# Side-chain swaps in a minibinder against an AAA domain protein

The starting design is a 71-residue minibinder that lays two helices and their adjoining loops against a mostly helical surface of an AAA domain protein.

Target sequence: MRRYILTGTPGSGKTSIIRLLETMGYLVVEEAATDIITLEQVQGNAEPWKDESFINKIVELQKQRQVQLSALSSEVQIYDRSVFCTYALSKYLGYQPSKDIIEEINRIENEQIYQKTVFFIENLGFCQPSEARKISFEEALCFEHIHEETYKSFGYTCIKIPPGTVIERARKIIGML

Starting design: GDVEISPRQRRALEQFVRSLQKLGYSDEGVAFIIYRQFRRRPRRQRRIADKFLRQRLPGVDLDAVLRRANQ

The predicted pose of the binder on its target:
Amino acid sequence: MRRYILTGTPGSGKTSIIRLLETMGYLVVEEAATDIITLEQVQGNAEPWKDESFINKIVELQKQRQVQLSALSSEVQIYDRSVFCTYALSKYLGYQPSKDIIEEINRIENEQIYQKTVFFIENLGFCQPSEARKISFEEALCFEHIHEETYKSFGYTCIKIPPGTVIERARKIIGML
Amino acid sequence: GDVEISPRQRRALEQFVRSLQKLGYSDEGVAFIIYRQFRRRPRRQRRIADKFLRQRLPGVDLDAVLRRANQ
Repeated sequence: MRRYILTGTPGSGKTSIIRLLETMGYLVVEEAATDIITLEQVQGNAEPWKDESFINKIVELQKQRQVQLSALSSEVQIYDRSVFCTYALSKYLGYQPSKDIIEEINRIENEQIYQKTVFFIENLGFCQPSEARKISFEEALCFEHIHEETYKSFGYTCIKIPPGTVIERARKIIGML
Repeated sequence: GDVEISPRQRRALEQFVRSLQKLGYSDEGVAFIIYRQFRRRPRRQRRIADKFLRQRLPGVDLDAVLRRANQ
């Protein structure tokens, strides 16, 4: 079982690349935060990120997705982000990463869950604005640096996937699997 | 095609249900997360998840949950 992290700069087009990889038959494990937010809001909690348990729910769901999909017969799995992204966001914002984040990182390292190659989708020279994202392109580049350094600090090798078409970028990733 | 859920798959899905319930989710919320997990998996895996949920959570309007999970 080979588990690869695929990540990238906000606004890099990562979602399109991931969808293409899925249509080509690769098993993709989606990031957990969007599903937690969606579910909480459907259940009447408009701002789940204000709850103390929010990070724990994300970390636990991502862990359970990894554990559950290990019961399936698949030689290669592609993970849309990881707890290392959440760690990097804490550092970017000047906070200590939560206990839940640290415990999950420790589990990942002790069990050698992921391949040491991380595919990092490079920025396109701009960020598309969104209601949920209120950062400038300059801020996105700062986070990109901290994010990449976070993976390196835990012993991962980041392979940058340069700008290109969705197909070109997906094929470059496939050639390195 | 009718699918069979292996004992190992059933135990893994049951553990998933229990973990989500421990986080405080309703049966509808548990079903939503599991349908989202499998929504783009091969048809056999989607049928396994659906069969498991219909057996495990018979009181939930799973057709409505599945529609929301596919949005």

On the binder's first helix, Phe16 rests on target Leu61, Gln64 and Gln68. On its second, Ile33 meets target Asp35, Leu39 and Leu61, while binder Arg36 forms a salt bridge with target Asp35. Between the helices, binder Tyr25 hydrogen-bonds to target Glu40.

All structures, and all verdicts on whether binding rises, falls or holds, are computed rather than measured. Each round makes one or two swaps in the running best, and they carry forward only if the variant scores above it.

## Round 1: Leu13→Trp

Leu13→Trp, in the first helix, leaves predicted affinity about the same. Leucine has no lasting contact with the target, whereas tryptophan reaches target Gln68. Touching this polar side chain apparently adds little, and the starting design remains the running best.

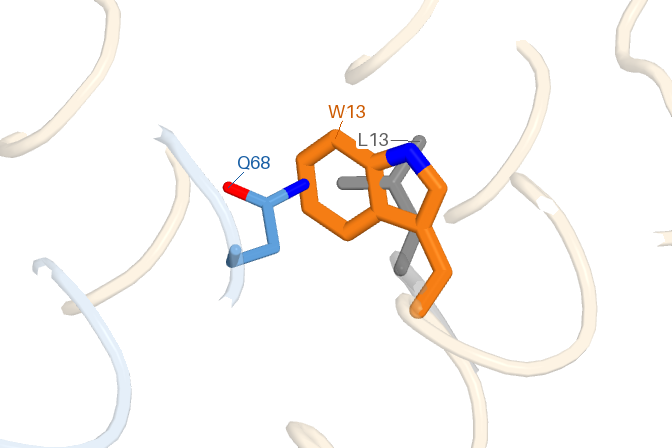
Leu13→Trp beside target Gln68, with the old side chain gray, the new one orange and target residues blue. Only one of the repeated predictions is pictured each time, with dashes for its possible hydrogen bonds; the text follows the consensus of the predictions, so the two can differ.

## Round 2: Arg41→Ala

With Arg41→Ala, in the loop after the second helix, the design scores level with the running best. Alanine gives up a salt bridge to target Glu22, packing against target Leu27 and a hydrogen bond to the backbone of target Val28. These contacts may be worth little overall, since water competes for exposed polar groups. Arginine stays.

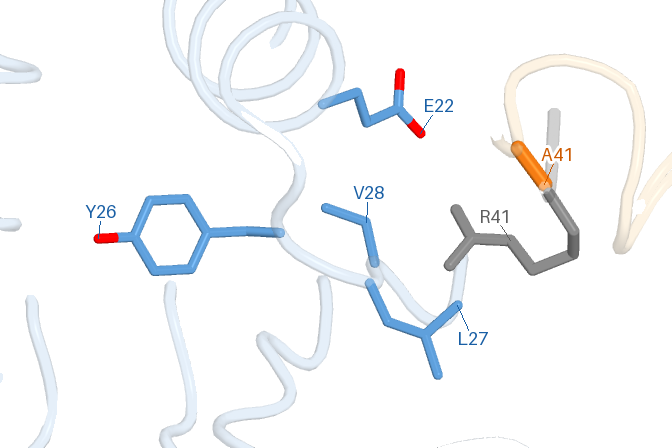
Arg41→Ala with target Glu22, Tyr26, Leu27 and Val28.

## Round 3: Ala12→Phe and Ile33→Leu

Together, Ala12→Phe and Ile33→Leu score above the running best. In the first helix, alanine only grazes the target, while phenylalanine lies against target Val67 and Ala71 and has a backbone hydrogen bond with target Gln68. In the second, leucine keeps isoleucine's contacts with target Asp35, Leu39 and Leu61 and adds Ile36.

Better nonpolar packing at either site could explain the gain. Both swaps carry forward.

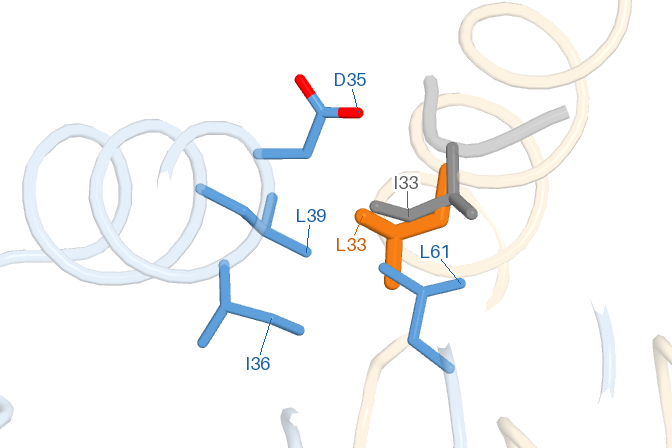
Ile33→Leu among target Asp35, Ile36, Leu39 and Leu61.

## Round 4: Ser19→Ala

Ser19→Ala, in the first helix, gives higher predicted affinity. Serine hydrogen-bonds to target Glu60 and Gln64; alanine loses those bonds but still sits against both residues. The hydroxyl may not repay the cost of shedding its water, and alanine also favors a helix more strongly. Ala19 joins the running best.

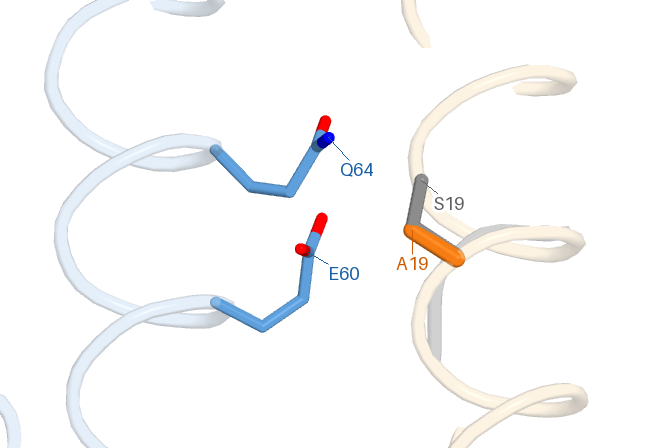
Ser19→Ala facing target Glu60 and Gln64.

## Round 5: Phe16→Tyr and Leu23→His

The first-helix pair Phe16→Tyr and Leu23→His scores below the running best. Tyrosine keeps the ring's contacts with target Leu61, Gln64 and Gln68. Histidine holds target Glu60 but loses Lys57, and nearby binder Tyr25 lets go of target Ile36 and Glu40.

Both swaps put polar atoms where nonpolar groups were packed, so either could be responsible. Neither is kept.

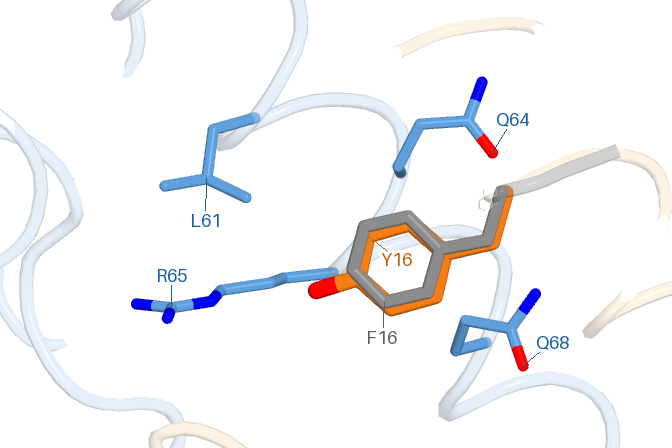
Phe16→Tyr with target Leu61, Gln64, Arg65 and Gln68.

## Round 6: Arg36→Leu

After Arg36→Leu, in the second helix, predicted affinity is far lower. Leucine still touches target Asp35 but cannot form arginine's salt bridge, and a new bridge from binder Arg39 to that aspartate does not make up the loss. The missing charge may matter, or the shorter, branched leucine may fit poorly beside the carboxylate. The running best keeps Arg36.

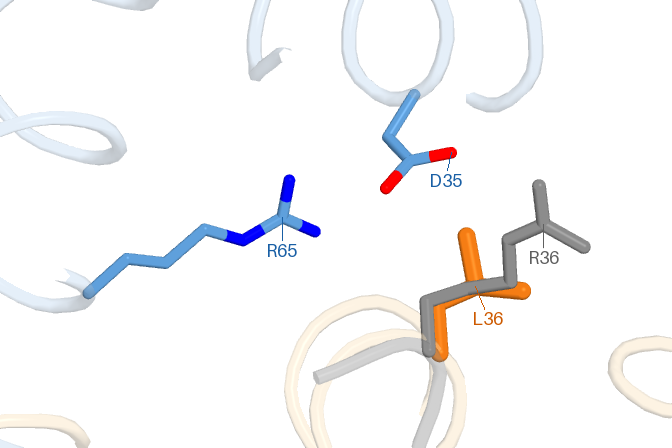
Arg36→Leu near target Asp35 and Arg65.

## Round 7: Gln37→Glu

Gln37→Glu, also in the second helix, makes no appreciable difference to predicted affinity. Both side chains lie against target Arg65, and glutamate turns a hydrogen bond with it into a salt bridge. The added attraction may be offset by the cost of taking a charge out of water. Glutamine is retained.

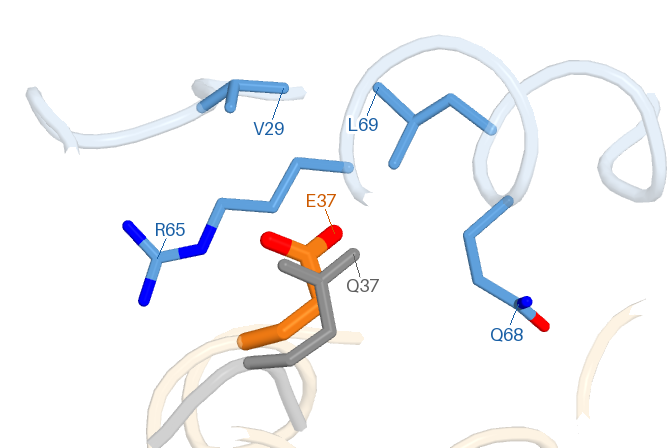
Gln37→Glu with target Val29, Arg65, Gln68 and Leu69.

## Round 8: Ala19→Ser and Leu33→Glu

A variant carrying Ala19→Ser and Leu33→Glu scores far below the running best and is dropped. It cannot be placed reliably on the target, so its contacts are unknown.

Restoring serine simply undoes round 4, which leaves Glu33 as the only difference from the design of round 3, whose interface is well defined. Leucine at this position nestles against target Ile36 and Leu39, beside Asp35. Glutamate would plausibly bring a charge into that greasy patch and be repelled by the aspartate.

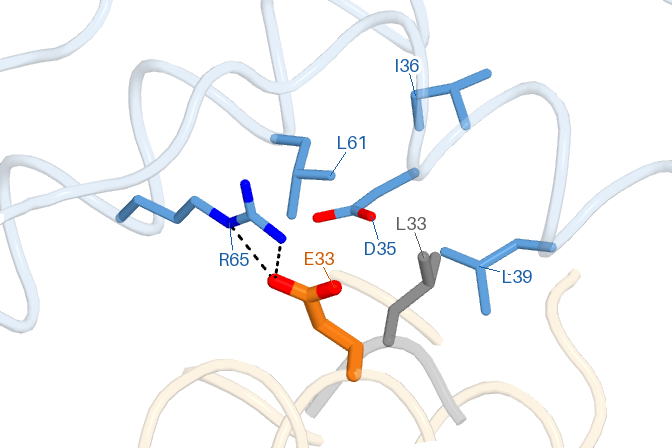
Leu33→Glu with target Asp35, Ile36, Leu39, Leu61 and Arg65.

## Round 9: Phe12→Ala and Leu13→Gly

Phe12→Ala and Leu13→Gly, neighbors in the first helix, yield higher predicted affinity. Alanine gives up the ring's contacts with target Val67 and Ala71 and rests on Gln68, which glycine, like leucine before it, only brushes. Binder Phe38 also gains contact with target Gln68, while binder Leu33 loses target Ile36.

Less bulk may let the helices settle differently, but the contacts do not clearly explain the gain. Both swaps carry forward.

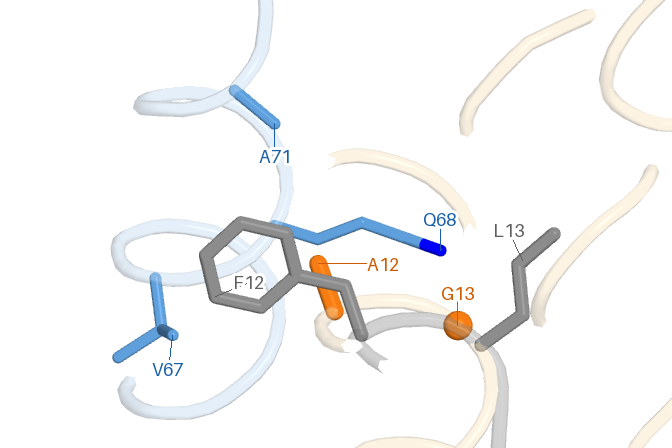
Phe12→Ala and Leu13→Gly beside target Val67, Gln68 and Ala71.

## Round 10: Phe32→Asn and Leu33→Tyr

With Phe32→Asn and Leu33→Tyr in the second helix, predicted affinity is far lower, and no dependable bound arrangement emerges. In the running best, both residues cover target Leu39, and Leu33 also meets target Asp35 and Leu61. Asparagine removes nonpolar surface, while tyrosine may be too large for leucine's space. Their effects cannot be separated, and both are discarded.

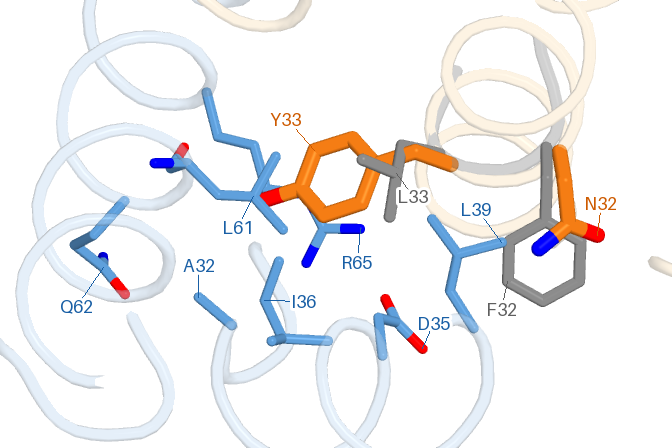
Phe32→Asn and Leu33→Tyr, overlaid on the earlier design's pose, near target Asp35, Ile36, Leu39 and Leu61.

## Round 11: Arg8→Val

Arg8→Val, early in the first helix, scores on a par with the running best. Valine preserves the contact with target Ala71 but loses the hydrogen bond to the backbone of target Ser70, suggesting that this bond contributes little. Arg8 remains.

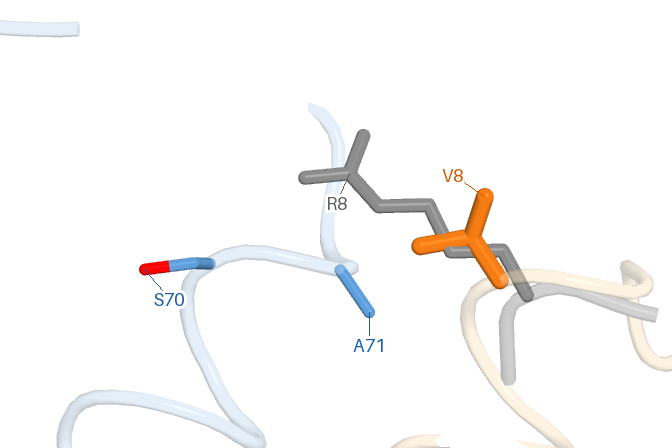
Arg8→Val next to target Ser70 and Ala71.

## Round 12: Phe16→Tyr and Arg40→Asn

Combining Phe16→Tyr with Arg40→Asn gives lower predicted affinity. Tyrosine again keeps phenylalanine's partners. In the loop, asparagine still touches target Glu22 and escapes the like charge of target Arg19, but loses the packing there and a salt bridge to target Glu30.

Tyr16 now appears in two losing pairs, which casts suspicion on its hydroxyl without proving it responsible. The running best is unchanged.

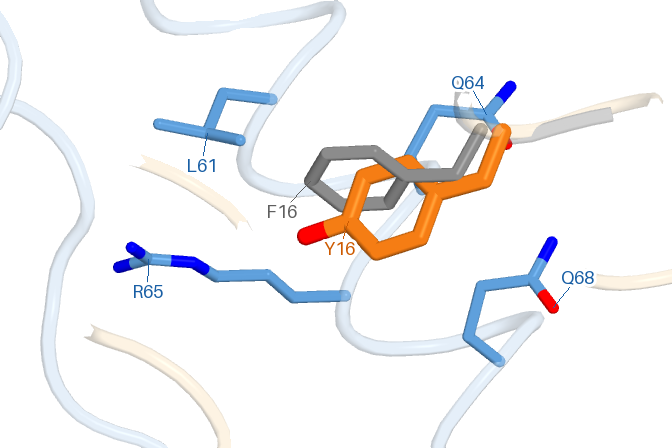
Phe16→Tyr against target Leu61, Gln64, Arg65 and Gln68.

## Round 13: Arg41→Met

The loop swap Arg41→Met scores above the running best. By this stage arginine touches only target Leu27, while methionine spans target Leu27 and Leu69. Nearby, binder Gln37 trades its hydrogen bond with target Arg65 for one with the backbone of target Val28.

A flexible, nonpolar chain probably suits the two leucines. This fits round 2, where arginine proves dispensable but alanine is too short to offer anything in its place. Met41 is kept.

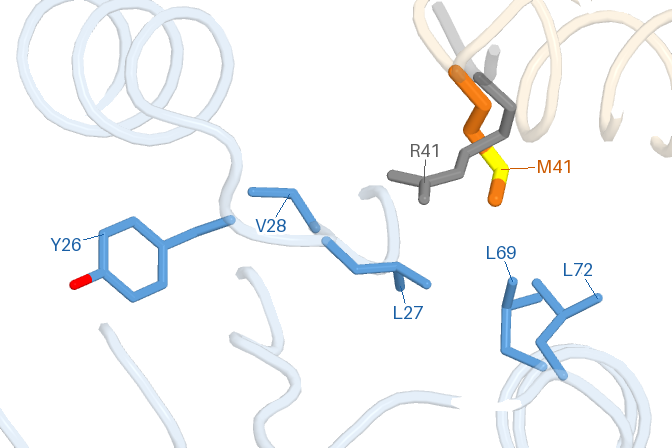
Arg41→Met among target Tyr26, Leu27, Val28, Leu69 and Leu72.

## Round 14: Gln15→Ser and Arg36→Met

Gln15→Ser with Arg36→Met leaves predicted affinity essentially unchanged. In the first helix, serine keeps a hydrogen bond to target Gln64 but no longer packs against it. Methionine touches target Asp35 without a salt bridge.

Losing that bridge is therefore unlikely to explain round 6 by itself. Unbranched methionine may mimic arginine's shape better than leucine does, although the accompanying swap and the changed background blur the comparison. Neither swap is adopted.

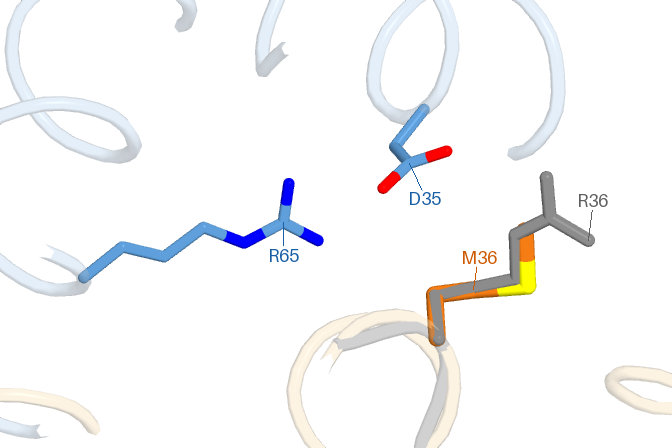
Arg36→Met near target Asp35 and Arg65.

## Round 15: Arg8→Glu and Phe16→Gln

Arg8→Glu and Phe16→Gln together score below the running best. Glutamate stays on target Ala71 but loses the bond to target Ser70. Glutamine keeps target Gln64 and Gln68 but loses Leu61, the ring's nonpolar partner. Since position 8 tolerates valine, the missing ring is the likelier cause. Both swaps are set aside.

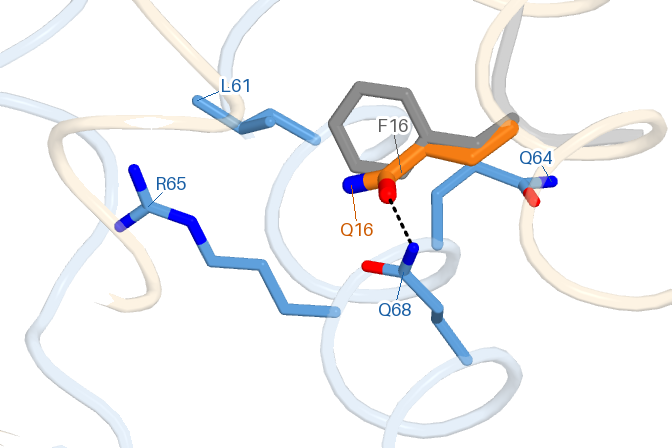
Phe16→Gln with target Leu61, Gln64, Arg65 and Gln68.

## Round 16: Arg8→Glu and Gln15→Ser

When Arg8→Glu is paired with Gln15→Ser, the design scores about the same as the running best, which stays in place. Glutamate again touches target Ala71 without bonding to Ser70, and serine preserves a hydrogen bond to target Gln64. That the charge reversal is tolerated here points further to Phe16→Gln as the cost in round 15.

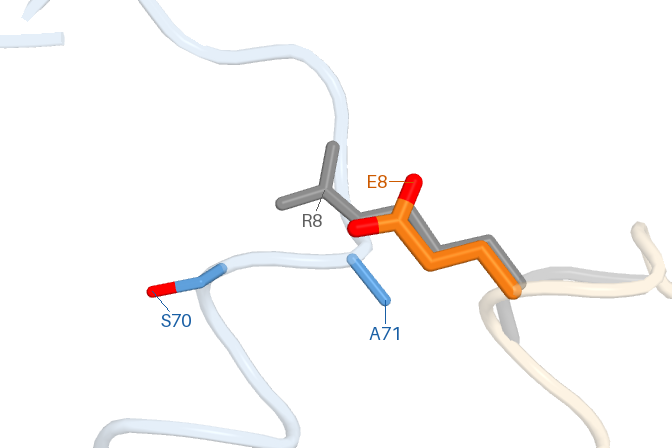
Arg8→Glu next to target Ser70 and Ala71.

## The best design of the series

The overall best is the variant from round 13: GDVEISPRQRRAGEQFVRALQKLGYSDEGVAFLIYRQFRRMPRRQRRIADKFLRQRLPGVDLDAVLRRANQ

It differs from the start by Leu13→Gly, Ser19→Ala, Ile33→Leu and Arg41→Met, with position 12 back at alanine. Its predicted affinity is far higher than the starting design's, and its interface is modelled with confidence.

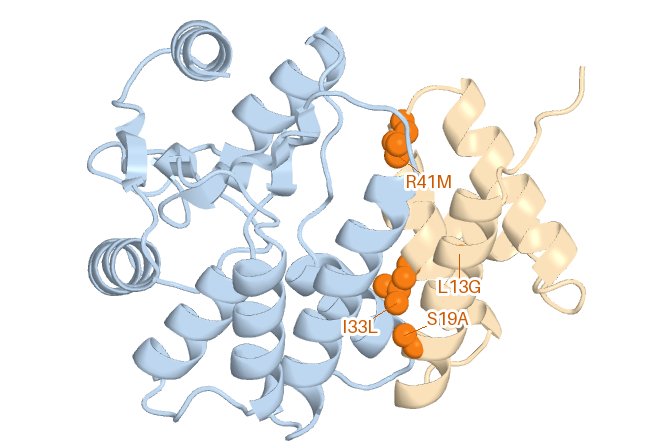
The final complex, with the target pale blue, the binder pale orange and side chains that differ from the start as orange spheres.

## What this target wants from a binder

The predictions favor a nonpolar center, with binder Phe16 against target Leu61, binder Leu33 between target Leu39 and Leu61, and binder Phe32 alongside. Binder Leu23 and Tyr25 extend this surface toward target Lys57 and Glu40. Variants with more polar residues at binder positions 16, 23, 32 or 33 all score lower, though each carries two swaps. An acid at position 33, beside target Asp35, looks especially worth avoiding.

Single swaps support alanine over serine at binder position 19, and methionine at 41, where it reaches target Leu27 and Leu69. Binder position 36 appears to prefer a long, flexible side chain: arginine serves, methionine seems tolerated, and leucine scores far lower.

Binder positions 8, 13 and 15 are more permissive, and small residues at 12 and 13 are favored as a pair. Extra bulk at 13 or a new salt bridge at 37 brings no predicted gain, so the predictions favor side chains that fit the target's nonpolar patches over those that merely add contacts.